Engineer: The target is the SIS domain-containing protein from Nonomuraea.

Target sequence: MAIETWPADPATPADPGRRGAIRATAQAIGAARRTVVIGCGGGSGPARVLGHLGLTLGHDVRLALGSTTAQAVQVSQLQAGDCLVVVHLWRLVRGLRGLTRLGRERGATVCVLTDLRSSPLADEAHHLIVTPVEGFRGGPSRAAMVADVHAVLAELTPTGSPGDGQPHRYVPS

Starting minibinder sequence: MVDLSKKKQRIEDDPGGMIRIMIESDNDDDELVQVRGEVDKDDNLTATVYYDTPESEKSATVTLRYNKDLIEQIEKAVNSL

Co-folded model of the target and the binder:
């Protein structure tokens, strides 16, 4: 109940670029052979939501869990036609920009969700979604970023359809 | 021992008085200095300063003056960690 009253963008009037970035991120995930989602620290929650629900919708979405080294292994396997989603909330974890750059160098489409408009991750991003910092009404930045994740998911088309010979589509339960 | 004056600096100041500063090493991932805090009406910045390297993650809460010498003050705070 209460979380539904939290504005996704309370301090920024309609920003056409922001909504376009949400659509472009969804399109990148939807078109990708594989999507790897990195979330560290405060970004881990929103990253898990995106990864789990994206998978439920039938997309090959994988969470990059564990150490920076383990994440680097997963990112190093990306290629053209893949997508990398990087979630930055609060303190920027050292090494995250390097992982983001690695994904770009591997040819992946790089999408960044961040609570910092001037984030260093922006330099590596094809698409940048900036979630407002904690607003006047109190809720944490994590809740606002999860709302942006849901906005991405709302634009993401389920894959497949049972019984008609097309790739199977899942309906989230 | 850390010299921040020549490094790339990213400063974000929002309407609520929240300040976020990122100062990056010449090698993007070797060192990362981050500052997050609030500026009061007297230009005192109460902030947490983070200094992250491959060897350690350090931080401290400090009060700085929000003025043209802010980067030097952050440098001193980092070098005291």
């Amino acid at each position: 109940m209460a979380i539904e009253t939290w504005p996704a963008d309370p301090a920024t009037p309609a920003d056409p670029g922001r909504r376009g970035a949400i659509r472009a991120t969804a399109q990148a995930i939807g078109a990708a052979r594989r999507t790897v989602v990195i979330g560290c620290g405060g970004g881990s929650g929103p990253a898990r939501v995106l990864g789990h629900l994206g998978l439920t919708l039938g997309h090959d979405v994988r969470l990059a869990l564990g150490s920076t080294t383990a994440q680097a292994v997963q990112v190093s396997q990306l290629q053209a036609g893949d997508c990398l989603v990087v979630v930055h909330l609060w303190r920027l974890v050292r090494g995250l920009r390097g992982l983001t750059r690695l994904g770009r160098e591997r040819g992946a489409t790089v999408c960044v969700l961040t609570d910092l408009r001037s984030s260093p991750l922006a330099d590596e991003a094809h698409h940048l979604i900036v979630t407002p910092v904690e607003g006047f009404r109190g809720g944490p930045s994590r809740a606002a970023m999860v709302a942006d994740v849901h906005a991405v998911l709302a634009e993401l088309t389920p894959t497949g359809s049972p019984g008609d010979g097309q790739p199977h589509r899942y309906v989230p339960s | 021992m850390v010299d921040l004056s020549k490094k790339k600096q990213r400063i974000e100041d929002d309407p609520g008085g929240m300040i976020r500063i990122m100062i990056e090493s010449d090698n993007d991932d070797d060192e990362l200095v981050q500052v997050r805090g609030e500026v009061d009406k007297d230009d005192n910045l109460t902030a947490t300063v983070y200094y992250d390297t491959p060897e350690s993650e350090k931080s401290a809460t400090v009060t700085l003056r929000y003025n043209k010498d802010l980067i030097e003050q952050i440098e001193k705070a980092v070098n005291s960690l």

Analyst: Every structure and binding outcome here comes from computed models of the complex, and none is measured.

Engineer: Could you say whether Asp14Leu, in the binder's first strand, is a favourable change?

Analyst: Yes, it is predicted to be favourable, and the variant becomes the current lead. Asp14 only grazes the target's Val133, whereas leucine rests against the target's Glu134. Removing a negative charge beside that acidic residue plausibly helps. Nearby, the binder's Met22 gains contact with the target's His88.

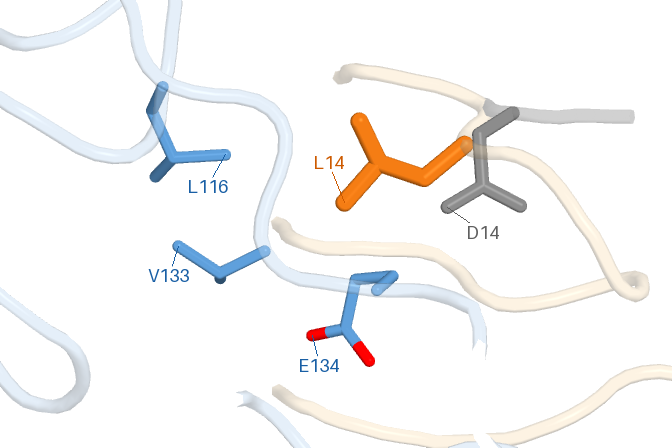
Asp14Leu, with the old side chain in gray, the new one in orange, and target residues Leu116, Val133 and Glu134 in blue. Here and below, any dashes link polar atoms that lie close in one sampled model; only those that persist from model to model count as bonds in the text.

Engineer: Estimate whether Glu24Phe, in the second strand, improves, impairs or maintains binding.

Analyst: It likely impairs binding severely. Phenylalanine keeps glutamate's contact with the target's Pro120 but loses its salt bridge to Arg97. The binder shifts, and its Leu32 and Gln34 give up interactions with the target's Leu92. In this setting, the cost could come from the lost bridge, the shift, or both.

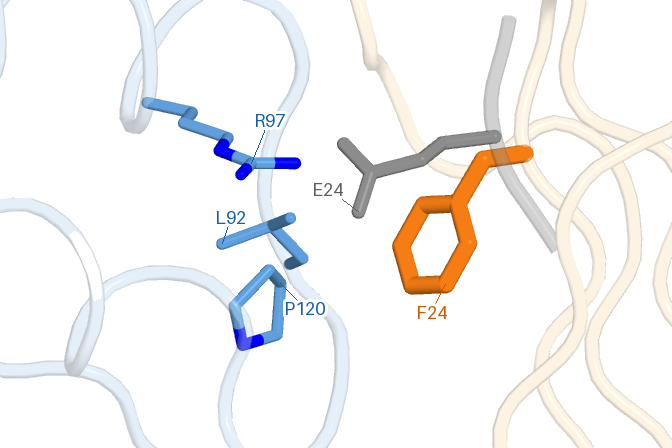
Glu24Phe beside target residues Leu92, Arg97 and Pro120.

Engineer: Is it true, as my colleague thinks, that Met22Leu binds more poorly than the current lead?

Analyst: Yes, predicted binding is weaker. From the second strand, methionine reaches the target's His88, Leu92, Leu116 and Pro120, while leucine retains only Leu92 and Pro120. A long, flexible side chain seems to span this largely nonpolar patch better than a shorter, branched one.

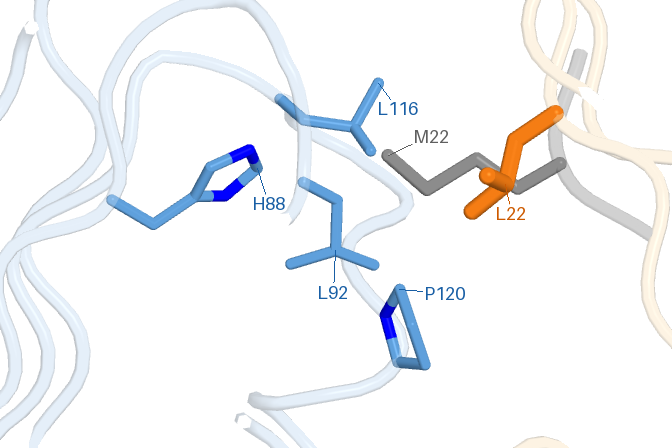
Met22Leu among target residues His88, Leu92, Leu116 and Pro120.

Engineer: What is the expected binding outcome of Lys8Arg/Asp52Val?

Analyst: Probably greatly diminished binding. In the current lead, loop residue Lys8 forms a salt bridge with the target's Asp123, and fourth-strand Asp52 forms one with the target's Arg91. The variant cannot be placed reliably on the target. Valine removes a charge while arginine preserves one, making Asp52Val the likelier cause, but neither change is isolated.

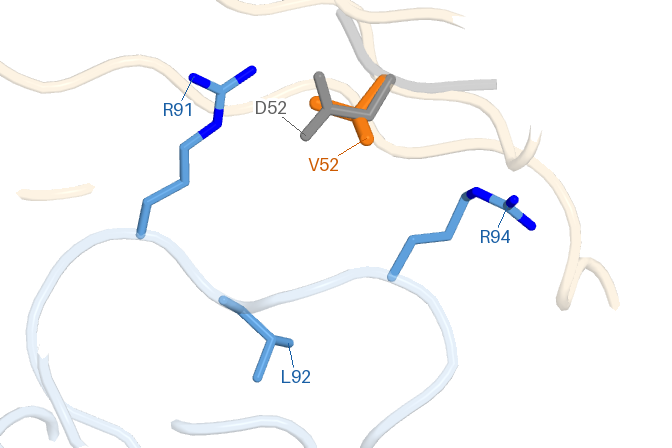
Asp52Val near target residues Arg91, Leu92 and Arg94, with the variant laid onto the earlier design's pose.

Engineer: I'm tempted to drop Tyr50Val from the panel. Would that mean missing a better binder?

Analyst: No, drop it; predicted binding declines sharply. Tyr50, in the fourth strand, lies against the target's Arg91, and with valine no dependable binding arrangement emerges. An aromatic ring offers arginine a broad face that a small, branched side chain probably cannot replace.

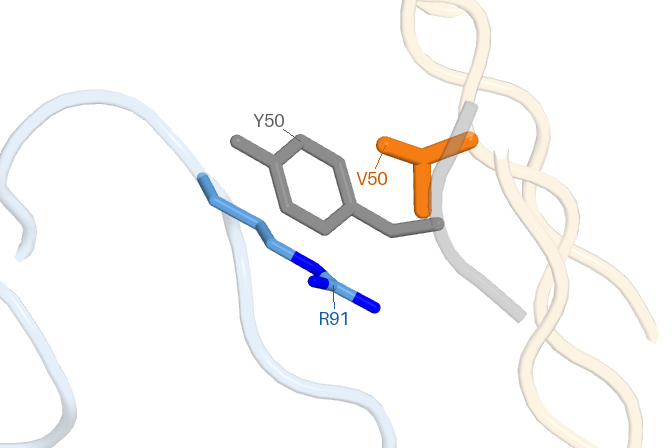
Tyr50Val beside the target's Arg91.

Engineer: Does the binder bind the target better with Glu12Asp?

Analyst: No, it is predicted to bind far worse. Either acid at this first-strand position touches the target's Leu116 and Arg117 and hydrogen bonds to Ser118 and the backbone of Arg117 and Ser118, so the local contacts don't explain it. Elsewhere, the binder's Arg20 loses its hydrogen bond to the target's Trp90 backbone. Perhaps keeping the same bonds with a shorter side chain strains the surrounding fit.

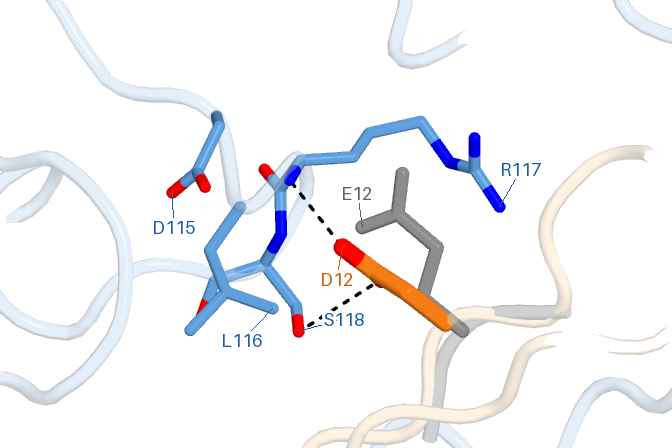
Glu12Asp near target residues Leu116, Arg117 and Ser118, with the old binder laid onto the new pose.

Engineer: Is Arg36Tyr, in the third strand, a favourable change?

Analyst: No, it is computed to be unfavourable. In the current lead, Arg36 forms a salt bridge with the target's Glu134, bonds to the Gly138 backbone and touches Pro140. Tyrosine instead meets the target's Trp90 and Arg91, bonding to the Trp90 backbone as the binder shifts. These new contacts apparently fail to make up for those lost.

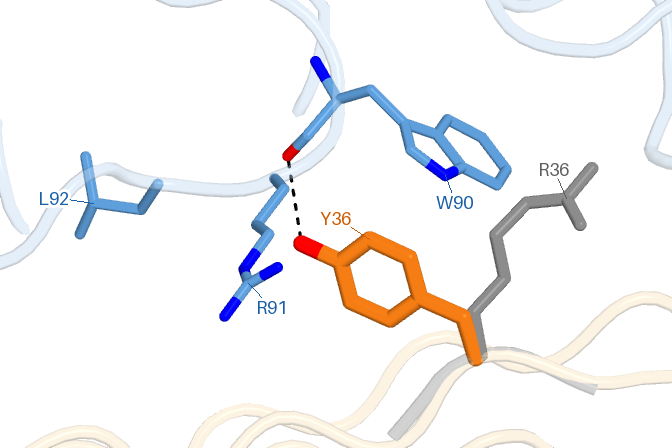
Arg36Tyr near target residues Trp90, Arg91 and Leu92, with the old binder laid onto the new pose.

Engineer: Estimate whether Glu57Phe improves, impairs or maintains binding.

Analyst: It likely impairs binding greatly. Glu57 sits in the fifth strand and only brushes the target's Arg91, yet the variant has no trustworthy placement. So faint a contact doesn't explain the loss.

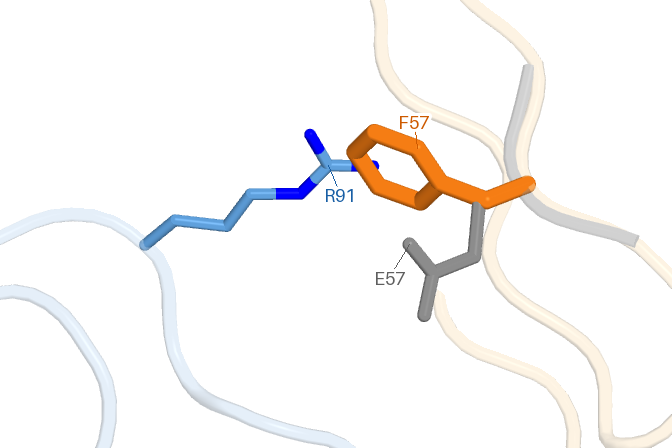
Glu57Phe near the target's Arg91, with the variant laid onto the earlier design's pose.

Engineer: My colleague thinks Leu14Phe/Lys58Arg binds more poorly than the current lead. Is that so?

Analyst: Yes, the prediction agrees. Phenylalanine trades leucine's contact with the target's Glu134 for Leu116 and Val133, while fifth-strand position 58 hardly reaches the target's Arg91 either way. The binder's Arg20 and Met22 lose packing against the target's Trp90 and His88, respectively. The larger ring may disturb its neighbours, though the two changes cannot be separated.

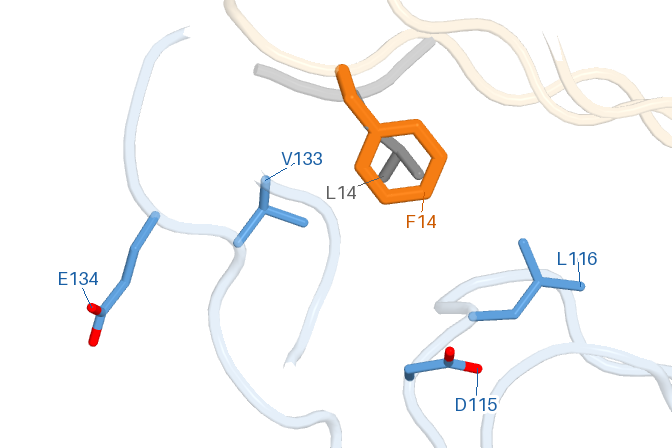
Leu14Phe among target residues Asp115, Leu116, Val133 and Glu134.

Engineer: What outcome is expected for Arg10Phe, in the first strand?

Analyst: Probably diminished binding. Although close to the target's positive Arg97, the binder's Arg10 forms a salt bridge with Asp123 and hydrogen bonds to the backbone of Ser118 and Ser119. Phenylalanine can do neither, and lies against the target's Leu92, Leu116 and Pro120 in a different binding orientation. Arginine's polar contacts may help position the binder.

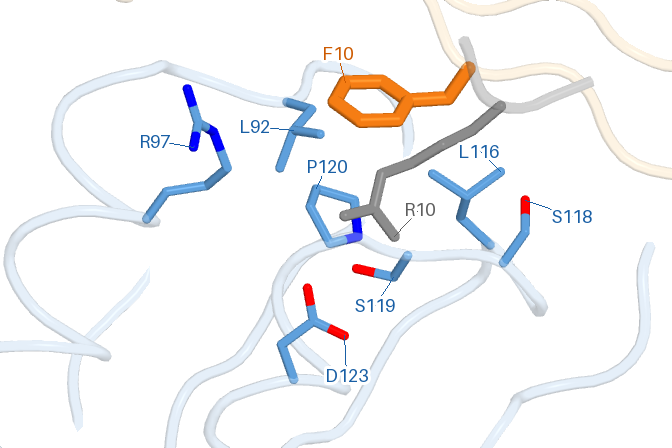
Arg10Phe with target residues including Leu92, Ser118, Pro120 and Asp123.

Engineer: Would dropping Asp28Glu/Asp52Tyr mean missing a better binder?

Analyst: No, modelled binding falls steeply, and no reliable complex emerges. In the current lead, loop residue Asp28 pairs with the target's Arg101 and bonds to the Gly98 backbone; glutamate keeps the charge but lengthens the reach. Tyrosine removes the charge facing the target's Arg91. Both variants lacking Asp52 fare badly, suggesting that its bridge matters, although each carries another change.

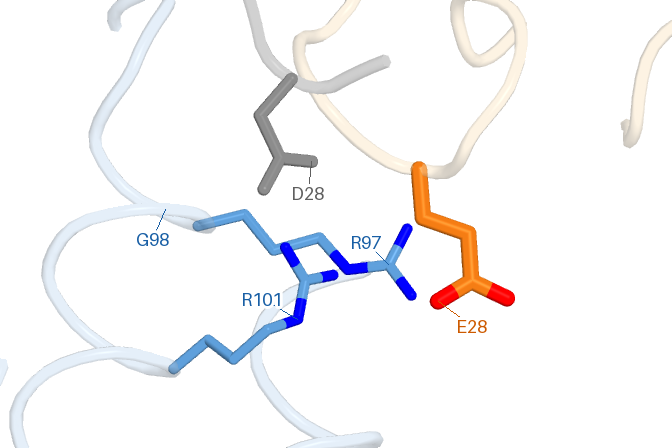
Asp28Glu near target residues Arg97, Gly98 and Arg101, with the variant laid onto the earlier design's pose.

Engineer: Does the binder do better with Glu12Trp?

Analyst: No, predicted binding is far worse, and the binder's placement is uncertain. A bulky indole cannot reproduce glutamate's hydrogen bonds to the target's Arg117 and Ser118. Taken with Glu12Asp, this suggests that the site needs both the carboxylate and the reach of glutamate.

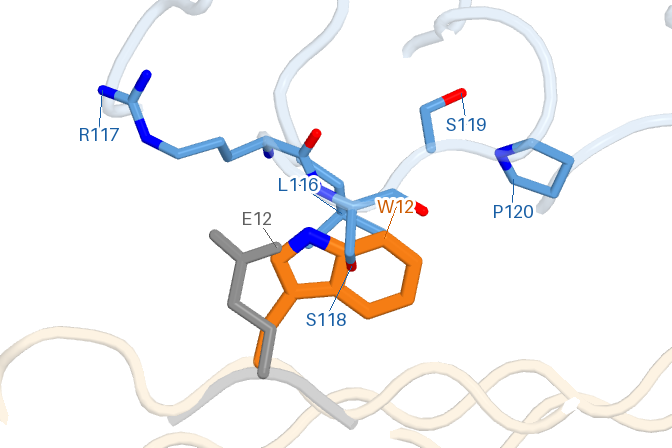
Glu12Trp near target residues Leu116 through Pro120, with the variant laid onto the earlier design's pose.

Engineer: Could you say whether Glu24Met/Asp30Ser is favourable?

Analyst: No, it is predicted to be strongly unfavourable. Methionine cannot keep the salt bridge from Glu24 to the target's Arg97, while loop residue Asp30 has only a glancing contact with the target's Arg94 to lose. The modelled complex is too uncertain to reveal new contacts, and neither change can be blamed alone.

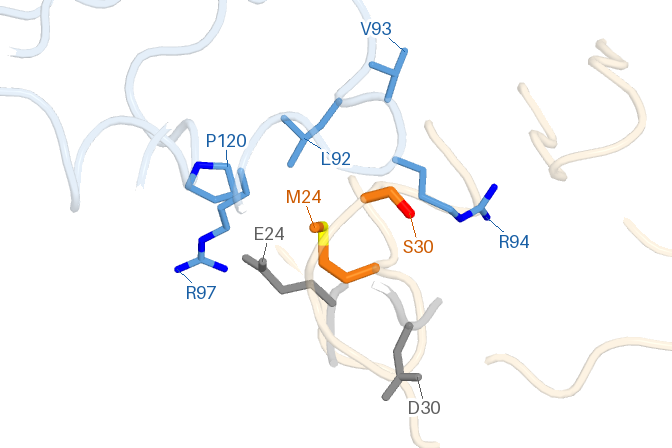
Glu24Met/Asp30Ser with target residues Leu92, Val93, Arg94, Arg97 and Pro120.

Engineer: Estimate whether Arg20Ser, in the second strand, improves, impairs or maintains binding.

Analyst: It likely improves binding greatly, and joins Asp14Leu in the current lead. Arginine forms a salt bridge with the target's Asp115, bonds to the Trp90 backbone and touches Trp90 and Leu116. Serine keeps only the Leu116 contact, but the binder shifts. Its Gln9 now touches the target's Ile3 and pairs backbone to backbone with Glu4, and its Arg10 meets the target's Trp6. Removing bulk may let the first strand settle against the target's N-terminal strand.

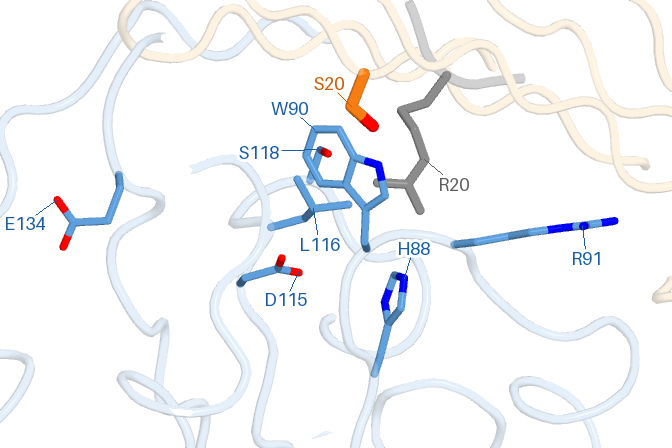
Arg20Ser with target residues including His88, Trp90, Asp115 and Leu116.

Engineer: Is it true, as my colleague thinks, that Glu24Phe/Glu31Pro binds more poorly than the current lead?

Analyst: No, it is predicted to bind more strongly, and both changes are carried forward. Phe24 again keeps the target's Pro120 and gives up the Arg97 bridge. Loop residue Glu31 has no consistent contact, whereas proline rests on the target's Leu92. The binder's Arg10 also gains a salt bridge to the target's Glu4. Since Glu24Phe alone fares badly in the earlier setting, its effect may depend on Pro31, Ser20 or both.

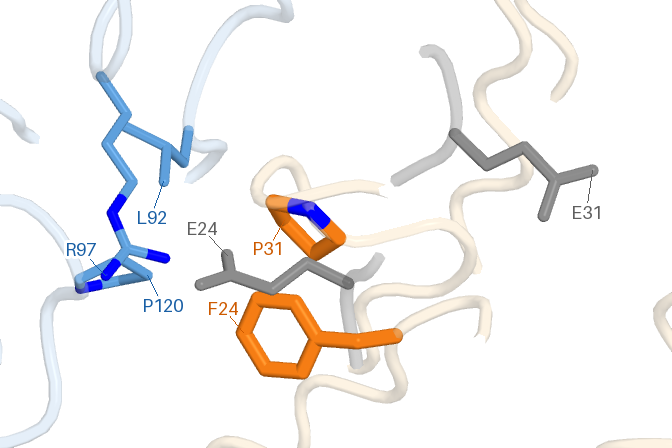
Glu24Phe/Glu31Pro beside target residues Leu92, Arg97 and Pro120.

Engineer: What is the expected binding outcome of Lys7Arg/Asp29Asn, both in loops?

Analyst: Probably about unchanged binding, so the current lead stays. Either residue at position 7 only skims the target's Met1 and Ala2. Asp29 forms a salt bridge with the target's Arg101 and bonds through its own backbone to Arg97, while asparagine scarcely reaches Arg97. The contacts don't explain why that loss is tolerated.

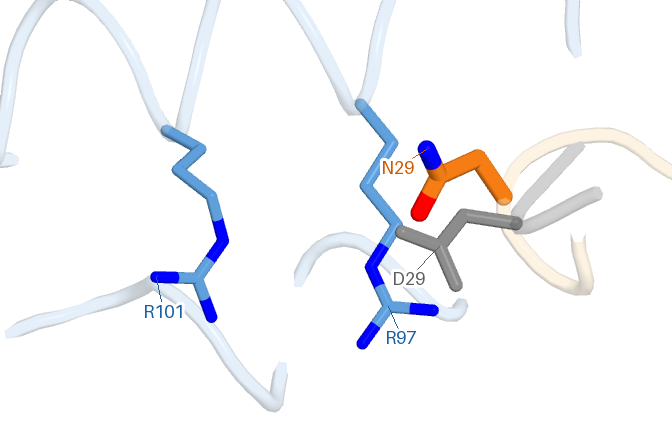
Asp29Asn beside target residues Arg97 and Arg101.

Engineer: Which design ranks highest overall?

Analyst: The one carrying Asp14Leu/Arg20Ser/Glu24Phe/Glu31Pro, which has a confidently modelled interface and far better predicted binding than the start.

Its sequence: MVDLSKKKQRIEDLPGGMISIMIFSDNDDDPLVQVRGEVDKDDNLTATVYYDTPESEKSATVTLRYNKDLIEQIEKAVNSL

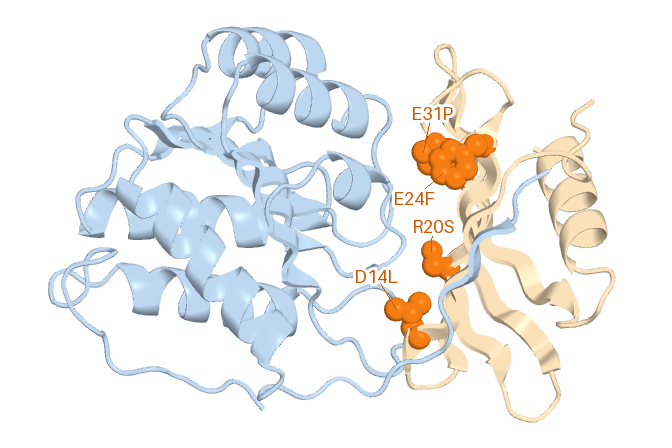
The whole final complex, with the target pale blue, the binder pale orange, and side chains that differ from the start as orange spheres.

Engineer: What does this target want from a binder?

Analyst: The predictions favour a first strand whose Gln9, Ile11 and Asp13 pair through their backbones with the target's N-terminal strand. On that binder strand, they favour Arg10 for the target's Glu4 and Asp123, Glu12 for Arg117 and Ser118, and leucine at position 14. Across the sheet, they favour a small serine at 20, arginine at 36, which now pairs with the target's Asp115, and Tyr50 and probably Asp52 against the target's Arg91. Met22, Phe24 and Pro31 provide nonpolar cover for the target's Pro120 and Leu92, though Phe24 and Pro31 are supported only together and alongside Ser20.

The predictions disfavour shortening or enlarging Glu12, putting aromatic rings at binder positions 10, 36 or 57, swapping Met22 for leucine, shrinking Tyr50, and removing the charge at 24 without those accompanying changes.